The target is thioredoxin from an unclassified Armatimonadota bacterium.

Target sequence: MSNPIIQLTTANFKSEVLDNETPILIDFWAPWCGPCRAMKPILAEVAETVAGKARIAQLNVDDEPEIASIFGISSIPTCYLMKGNRALTSFTGVLPPGEVASRILAKVDTV

Starting antibody Fv, numbered sequentially along each chain: VH: QVQLVQSGGGLVKPGGSLRLSCAASGFDIELSRLSWIRQAPGKGLEWVSDINYILDRTEYADFVKGRLTISRDNVKNSMYLHMNSLRVEDTAVYYCARHFVGSAVWGQGTLVTVSA VL: EIVMTQSPGTLSLSPGETATLSCRASQMVDGIFLAWYQQRRGQAPRLLIYGASLRPTDTPDRFRGSGSGTDFILTISRLEPEDFAVYYCQYYDILLSTFGQGTKLEIK

Folding the sequences together gives this model.
């Protein structure tokens, strides 16, 4: 029922992402990024829409520069839809909640 | 303590094969970008390949494509360089390394000698 | 393809002097992907500078990286005996990694 937004860190990344086969959308963001702040209410709506099929997470690139570097994050906000260690899709910039949900569902429903 | 410990080098004839090993401790290779880098006697550093478990990415330098394969074992926390069709010019010390923002760890190096 | 060219090939100086080592990229690069390594005889390379100018905690403050675009500089002030080694610049991004050919810093 509830699909809370997960706050990812290096400490929980393996268990929440790599060792979990449920798809997860990761929003890479930073506090200094104005457009990134617009993503949080969008992701809350998306989380309700995709509940039971995908999880939603955020990763603060200032706090977790090592993980952000591995993903090659060069602009924010950037989102990756992950299943285990593989990216199903990614996108940069702010998108409407319906568009974000549609992109998630298109990838999780084909598997 | 973070470290990389290498093994598996040696002497081999041209056309032969070897497997180099790189065991990690103090960090999870699943959360790291790992590299193989080589250095021929008296020469500089030369990148060979990278592996990144996240995003399932492997990359190889053009001069080794088709002959060298990088792999990893997450349970043993180790990566490997599978070397085939070796040539005399592949003679070098081979290093494994963890390249990361603000942090780098290098193995001690493993000598591979390819000689008739 | 990006080529990193270091100069000079060999630099002969005395302890206490200042060394200036150059690394030039064949095209514009983002300095966040630029690193410097030190290799002492018989040892594996050691990270000195990352992000063109940032020092890891174990790099003495006499090592200073600078530059942007195509031109990057490593400056080593007040040279100590252990600083006489070979230095490599490295460009690495998500897709590729390449090293300069190295600069040997030797005692005059």
């Amino acid at each position: 029922m509830s699909n809370p937004i997960i706050q990812l860190t290096t400490a929980n990344f393996k268990s929440e992402v790599l060792d979990n086969e449920t798809p997860i959308l990761i929003d890479f963001w930073a506090p200094w990024c104005g457009p990134c702040r617009a993503m949080k209410p969008i992701l809350a709506e998306v989380a309700e829409t995709v509940a039971g099929k995908a999880r939603i997470a955020q990763l603060n690139v200032d706090d977790e520069p090592e993980i952000a570097s591995i993903f090659g994050i060069s602009s924010i906000p950037t989102c990756y839809l992950m299943k285990g260690n593989r990216a199903l899709t990614s996108f940069t910039g702010v998108l409407p909640p319906g568009e974000v949900a549609s992109r998630i569902l298109a990838k999780v429903d084909t598997v | 303590q973070v470290q990389l410990v290498q093994s598996g080098g040696g002497l081999v004839k041209p056309g032969g094969s070897l497997r180099l090993s790189c065991a990690a401790s103090g960090f999870d290779i699943e959360l790291s970008r790992l590299s193989w880098i080589r250095q021929a006697p008296g020469k500089g550093l030369e990148w060979v390949s990278d592996i990144n478990y996240i995003l399932d990415r492997t990359e190889y330098a053009d001069f080794v494509k088709g002959r060298l394969t990088i792999s990893r074992d997450n349970v043993k926390n180790s990566m490997y360089l599978h070397m085939n069709s070796l040539r005399v010019e592949d003679t070098a010390v081979y290093y494994c390394a963890r390249h990361f923002v603000g942090s780098a760890v290098w193995g001690q190096g493993t000598l591979v000698t390819v000689s008739a | 393809e990006i080529v990193m060219t270091q100069s000079p090939g060999t630099l002969s100086l005395s302890p206490g002097e200042t060394a200036t080592l150059s690394c030039r990229a064949s095209q514009m690069v983002d300095g966040i992907f630029l690193a410097w390594y030190q290799q002492r005889r018989g040892q594996a390379p050691r990270l000195l500078i990352y992000g063109a100018s940032l020092r890891p905690t174990d790099t003495p403050d006499r090592f200073r990286g600078s530059g942007s675009g195509t031109d990057f500089i490593l400056t080593i002030s007040r040279l100590e005996p252990e600083d006489f080694a070979v230095y490599y610049c490295q460009y690495y991004d998500i897709l590729l990694s390449t090293f300069g050919q190295g600069t040997k810093l030797e005692i005059k």

Every structure and binding outcome here comes from computation, not measurement.

Problem: Heavy-chain G102 in CDR-H3 has no steady target contact, and light-chain I94 in CDR-L3 grazes the target's I70, F71 and G72. Is heavy-chain G102F + light-chain I94L a gain or a loss for predicted binding?

Solution: Seemingly a large loss. The mutant has no reliable placement on the target, and this pair alone cannot show which swap is responsible. The starting design remains the reference, meaning the best design so far.

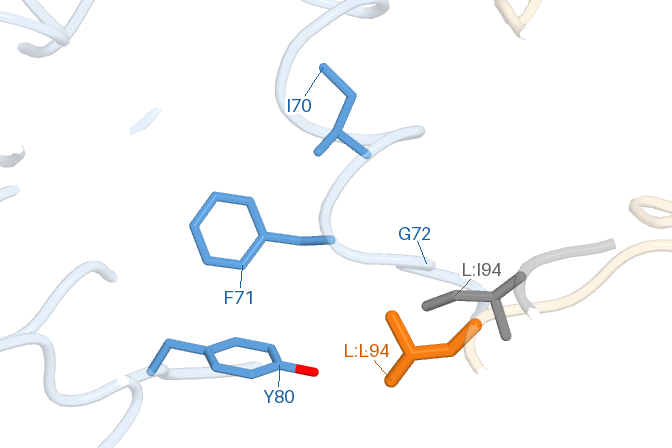
Light-chain I94L near target I70, F71, G72 and Y80, with the old side chain gray, the new one orange and target residues blue. Each close-up shows one of several predicted models, with close polar atoms joined by dashes; the discussion ignores those that don't recur across predictions.

Problem: Would heavy-chain G102F by itself, replacing that contact-free glycine, be a step backward?

Solution: Yes, predicted binding worsens sharply, again without a dependable pose. The loop, with its present neighbors, may struggle to accommodate a ring. This swap is enough to account for the previous result, so light-chain I94L remains unjudged.

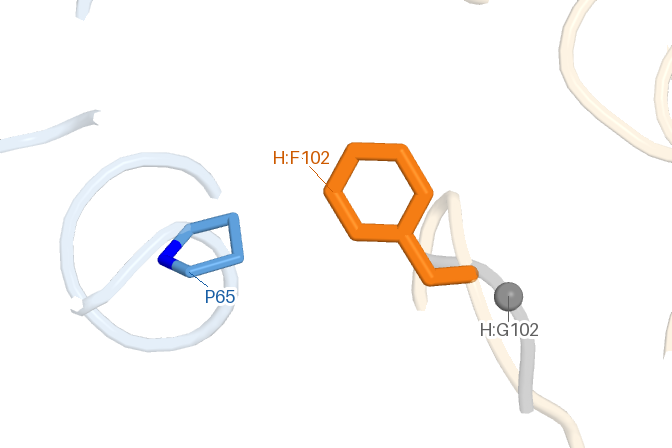
Heavy-chain G102F near target P65.

Problem: In the heavy chain, S32 brushes target I70, D56 brushes N85 and R86, F100 rests against E66 and I70, and G102 has no steady partner. If S32A+D56N+F100Y+G102N were the only difference from the reference, would predicted binding remain the same?

Solution: No, it would decrease greatly, leaving the binding geometry uncertain. With swaps in all three heavy-chain CDRs, the cause cannot be singled out. None is kept.

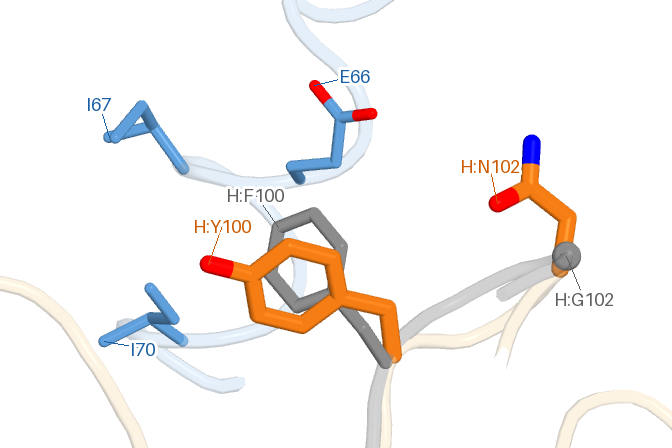
Heavy-chain F100Y+G102N near target E66, I67 and I70.

Problem: What is the expected effect of heavy-chain D56N+G102F, which neutralizes the aspartate skimming target N85 and R86 and enlarges the contact-free glycine?

Solution: It is expected to diminish binding severely, and no trustworthy complex emerges. D56N evidently does not rescue G102F in this setting, so the reference stands.

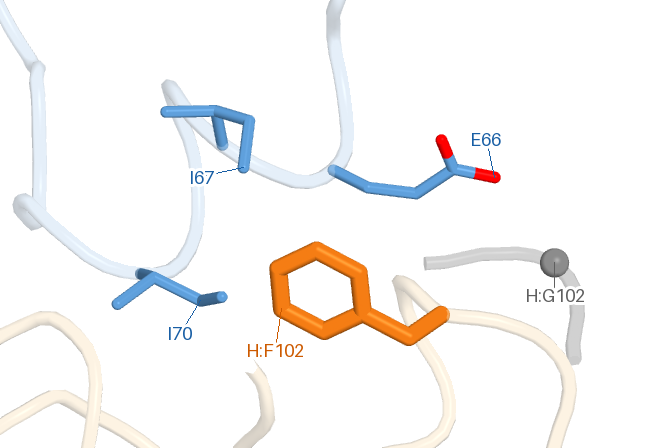
Heavy-chain G102F near target E66, I67 and I70.

Problem: Heavy-chain D56 lightly touches target N85 and R86, while light-chain I32 in CDR-L1 has no lasting contact. Can I order heavy-chain D56N + light-chain I32F without worrying about losing binding?

Solution: Yes, binding is predicted to improve, and this mutant becomes the reference. Heavy-chain N56 settles against target N85, and light-chain F32 reaches the loop residues I73 and S74. Elsewhere in the heavy chain, S32 gains a hydrogen bond and R98 a salt bridge with target E66, L55 meets I70, and E30 no longer sits near the like-charged D19.

The larger ring plausibly covers surface that isoleucine could not reach, and a neutral amide may lie more comfortably against N85. Neither swap can claim the gain alone.

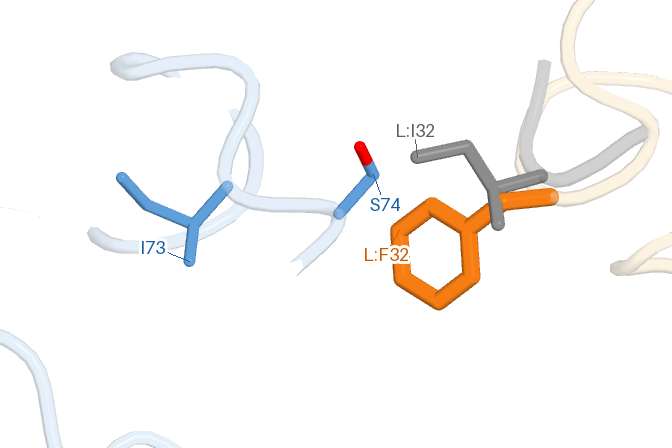
Light-chain I32F beside target I73 and S74.

Problem: In heavy-chain CDR-H2, N52 just reaches target I70, while Y53 lies against L18 and shares a backbone hydrogen bond with N85. Is N52H+Y53F a gain or a loss for predicted binding?

Solution: Seemingly a heavy loss, with no credible pose, so both swaps are dropped. Histidine may fit poorly beside I70, or the tyrosine hydroxyl may matter, but the pair cannot distinguish these possibilities.

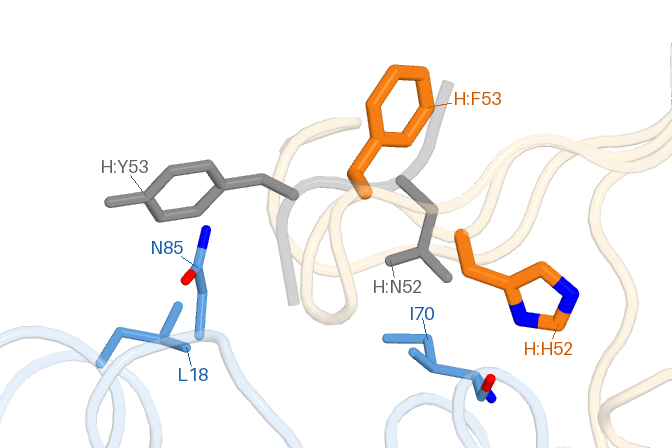
Heavy-chain N52H+Y53F near target L18, I70 and N85.

Problem: Heavy-chain H99 sits in CDR-H3 without any consistent target contact. Would H99M be a step backward?

Solution: No, it is a predicted step forward and becomes the reference. M99 has no steady contact either, but the heavy chain shifts around it. N52 gains a hydrogen bond to the backbone of target I70, N56 pairs backbone to backbone with N85, and F100 trades contact with P65 for I70. S32 loses its bond to E66, and L55 leaves I70.

The benefit appears indirect, perhaps because flexible, nonpolar methionine lets the binding loops seat differently.

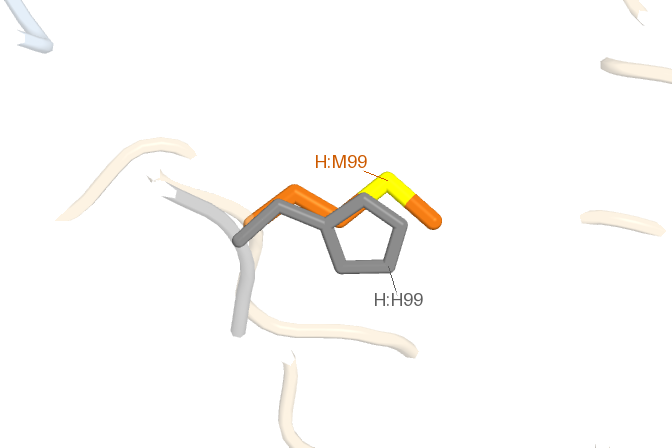
Heavy-chain H99M, with no target residue close enough to draw.

Problem: Heavy-chain Y53 contacts target L18 and N85, and I54 nestles among F13, L18, I70 and F71. If Y53R+I54P were the only difference from the reference, would predicted binding remain the same?

Solution: No, it would fall steeply, and the mutant finds no convincing position. Arginine brings charge to the edge of a hydrophobic patch, while proline constrains the backbone at its center. Either could disrupt CDR-H2, and neither is kept.

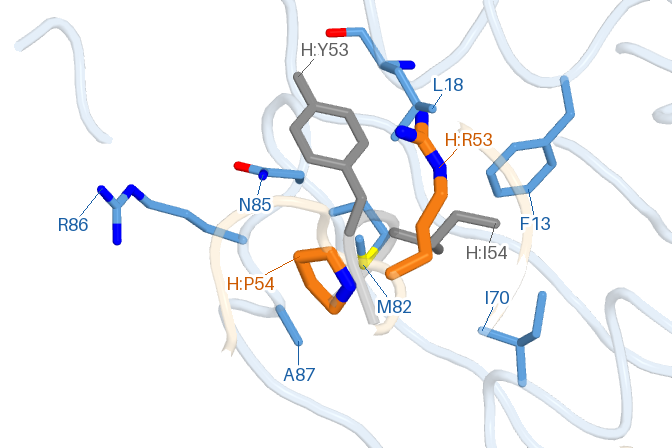
Heavy-chain Y53R+I54P near target F13, L18, I70 and N85.

Problem: Heavy-chain L55 leans on target F71 and M82, and light-chain F33 on G72 and S74. What is the expected effect of heavy-chain L55M + light-chain F33Y?

Solution: It is expected to diminish binding, so the reference holds. Heavy-chain M55 touches target I70 and F71 but gives up M82, and heavy-chain N56 loses its backbone bond with N85. Light-chain Y33 hydrogen-bonds to the backbone of G72 in place of the earlier packing. That new bond apparently cannot offset the lost contacts.

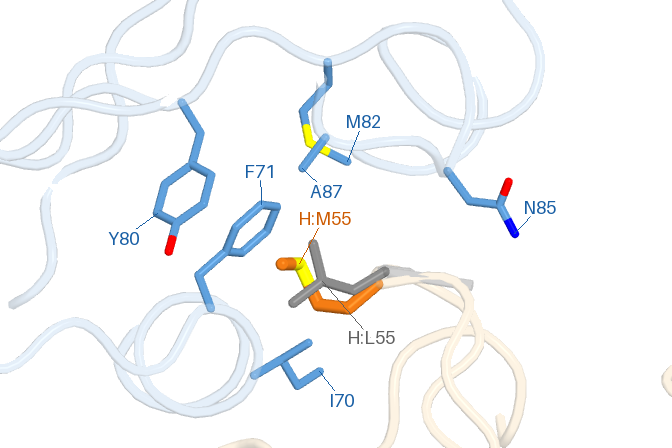
Heavy-chain L55M near target I70, F71, Y80, M82 and N85.

Problem: Heavy-chain S32 grazes target I70, and L55 covers F71 and M82. Can I order S32N+L55T without worrying about losing binding?

Solution: No, predicted binding drops a long way, and the pose becomes unreliable. Threonine is shorter and more polar than leucine and probably covers this greasy surface poorly, though S32N may contribute too. Both are discarded.

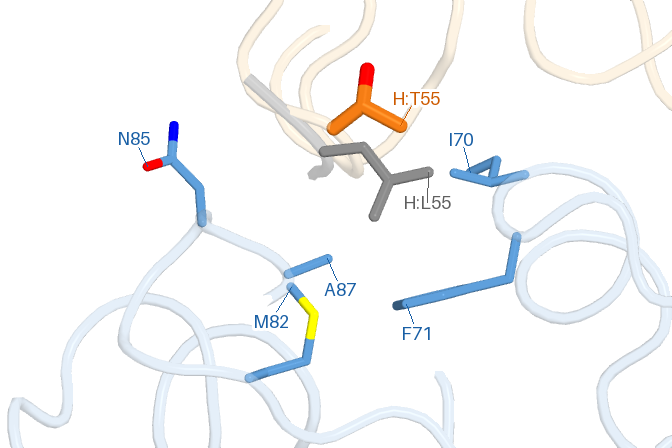
Heavy-chain L55T near target I70, F71 and M82.

Problem: Heavy-chain L31 in CDR-H1 skims target T10, F13, L18 and I70, while N56 rests on N85 and bonds with its backbone. Is L31A+N56S a gain or a loss for predicted binding?

Solution: Seemingly a major loss, with no well-defined complex, so the reference stays. Both side chains shrink, which may remove small contacts that together help position the loops.

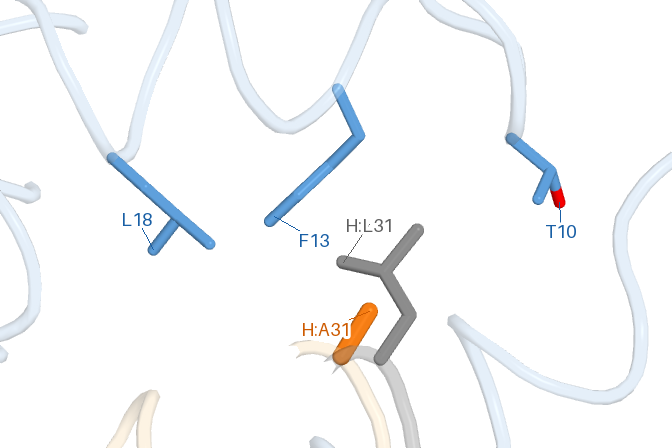
Heavy-chain L31A near target T10, F13 and L18.

Problem: In the heavy chain, E30 forms a salt bridge with target K14, L31 skims the patch around F13, N56 bonds with N85, and F100 lies across E66, S69 and I70. Would E30Y+L31H+N56E+F100E be a step backward?

Solution: Yes, predicted binding worsens drastically and no dependable pose remains. F100E is a plausible culprit because it replaces a ring with negative charge beside the target's acidic E66, but three other swaps cloud that inference. None is carried forward.

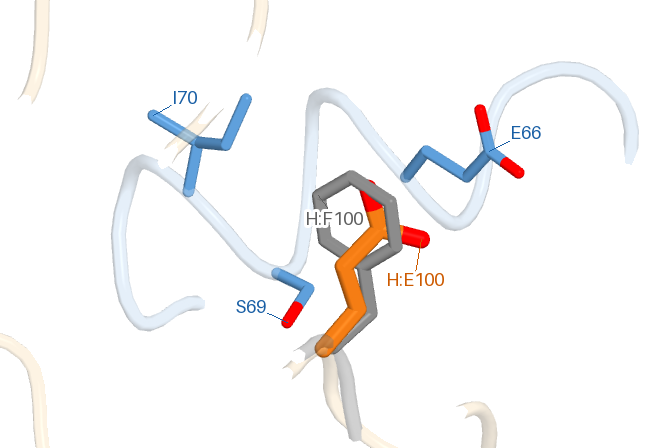
Heavy-chain F100E near target E66, S69 and I70.

Problem: Light-chain F33 in CDR-L1 sits against target G72 and S74. If F33A were the only difference from the reference, would predicted binding remain the same?

Solution: No, it would decrease greatly, and the antibody's placement becomes uncertain. This lone swap shows that the predictions depend on F33, which stays. Glycine leaves the target's backbone exposed, a surface that a flat ring can probably cover far better than a methyl group.

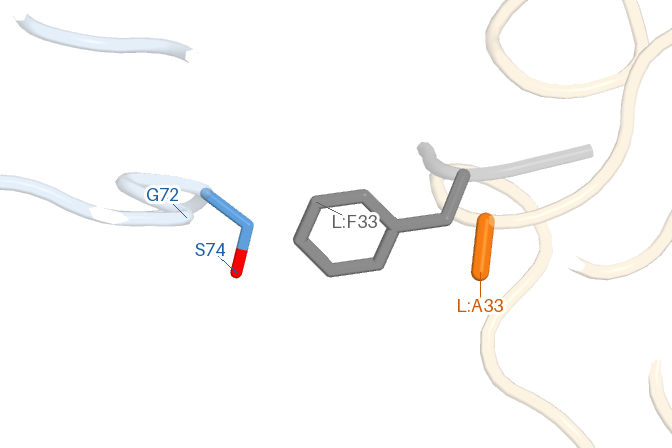
Light-chain F33A near target G72 and S74.

Problem: In the heavy chain, N52 bonds to the backbone of target I70, I54 contacts F13, L18, I70 and F71, F100 contacts E66, S69 and I70, and G102 has no steady partner. What is the expected effect of N52Q+I54V+F100Y+G102F?

Solution: It is expected to enhance binding greatly, and all four swaps enter the reference. Q52 keeps the hydrogen bond and also presses against target I70. V54 and Y100 retain their predecessors' partners, and F102 covers P65 and E66 on the target helix. Heavy-chain L55 gains contact with Y80 and a backbone bond with N85, N56 shifts its packing from N85 to R86, and R98 loses its salt bridge with E66.

G102F, costly earlier, now adds contact. The accompanying swaps, or those adopted since, may let the ring fit, but no single swap can take the credit.

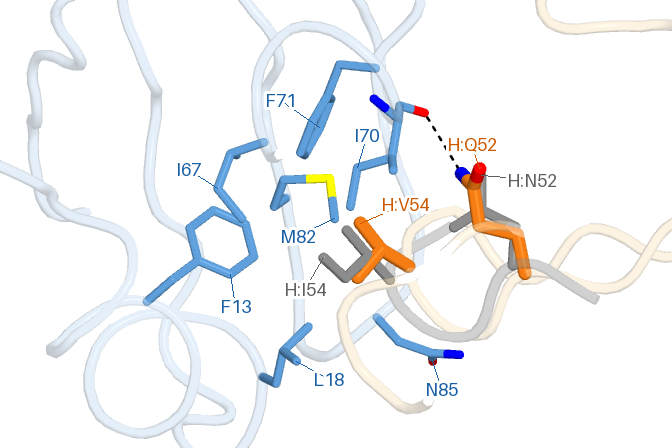
Heavy-chain N52Q+I54V near target F13, L18, I70 and F71.

Problem: Heavy-chain E30 forms a salt bridge with target K14 and touches L18. Can I order E30I without worrying about losing binding?

Solution: Yes, predicted binding holds about steady, though with no gain the reference keeps E30. I30 lies against target K14, presumably along its hydrocarbon stem. The salt bridge seems dispensable, perhaps because this packing compensates.

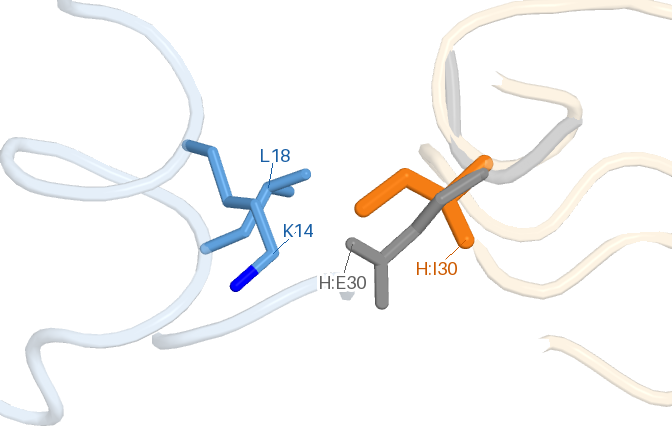
Heavy-chain E30I near target K14 and L18.

Problem: Heavy-chain Y53 contacts target L18 and N85, Y100 contacts E66, S69 and I70, and F102 contacts P65 and E66. Light-chain F33 covers G72 and S74. Is heavy-chain Y53L+Y100K+F102M + light-chain F33R a gain or a loss for predicted binding?

Solution: Seemingly a large loss, with no reliable pose, so the reference is unchanged. Four aromatic contacts are replaced at once, and offering lysine to target E66 apparently does not compensate.

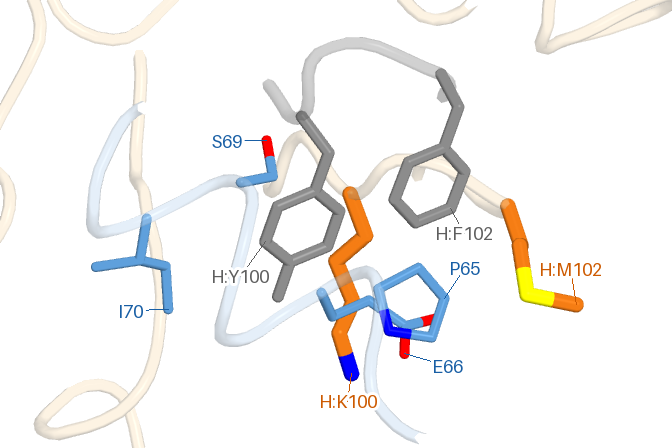
Heavy-chain Y100K+F102M near target P65, E66, S69 and I70.

Problem: Neither heavy-chain T58 in CDR-H2 nor A104 in CDR-H3 touches the target consistently. Would T58I+A104S be a step backward?

Solution: Yes, predicted binding worsens sharply and the pose is in doubt, so neither swap is kept. Direct contacts do not explain this, though altered loop shape might.

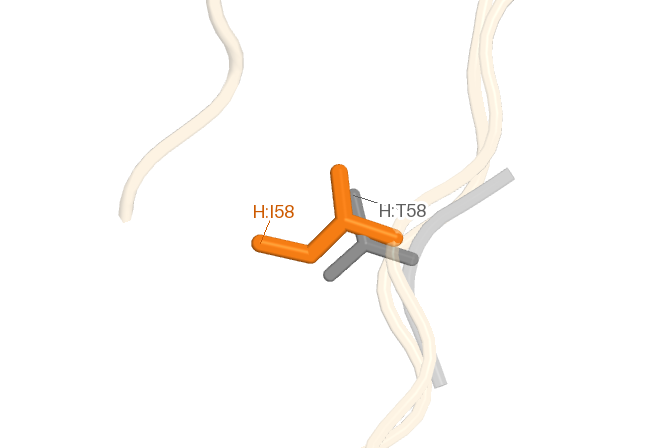
Heavy-chain T58I, with no target residue close enough to draw.

The best design overall carries heavy-chain N52Q+I54V+D56N+H99M+F100Y+G102F and light-chain I32F. It is predicted to bind far better than the start, with a confidently modelled interface.

Final sequence: VH: QVQLVQSGGGLVKPGGSLRLSCAASGFDIELSRLSWIRQAPGKGLEWVSDIQYVLNRTEYADFVKGRLTISRDNVKNSMYLHMNSLRVEDTAVYYCARMYVFSAVWGQGTLVTVSA VL: EIVMTQSPGTLSLSPGETATLSCRASQMVDGFFLAWYQQRRGQAPRLLIYGASLRPTDTPDRFRGSGSGTDFILTISRLEPEDFAVYYCQYYDILLSTFGQGTKLEIK

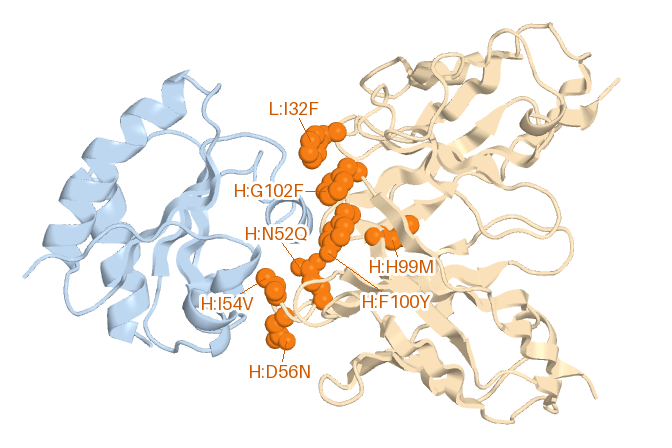
The final complex, with the target pale blue, the binder pale orange and side chains changed from the start as orange spheres.

Against this target, the predictions favor nonpolar coverage anchored by backbone hydrogen bonds. In the heavy chain, Y53, a branched hydrophobic residue at 54 and L55 cover target F13, L18, I70, F71, Y80 and M82. Positions 53, 55 and 56 bond with N85, and an amide at 52 bonds to the I70 backbone. Rings at 100 and 102 lie along the helix from P65 to I70, where V101 bonds with S69. Behind them, methionine is preferred to histidine at 99, while position 30 accepts glutamate or isoleucine.

In the light chain, the favored design lays F32 and F33 over the target's G72 to S74 loop, supported by I94 against F71 and G72 and by a hydrogen bond from D30 to S74.

The predictions argue most directly against trimming light-chain F33 to alanine or adding heavy-chain F102 alone to the starting design. Combined swaps also caution against charging the aromatic positions, putting proline or threonine into the hydrophobic tip of CDR-H2, and assuming that residues without target contacts are free to change.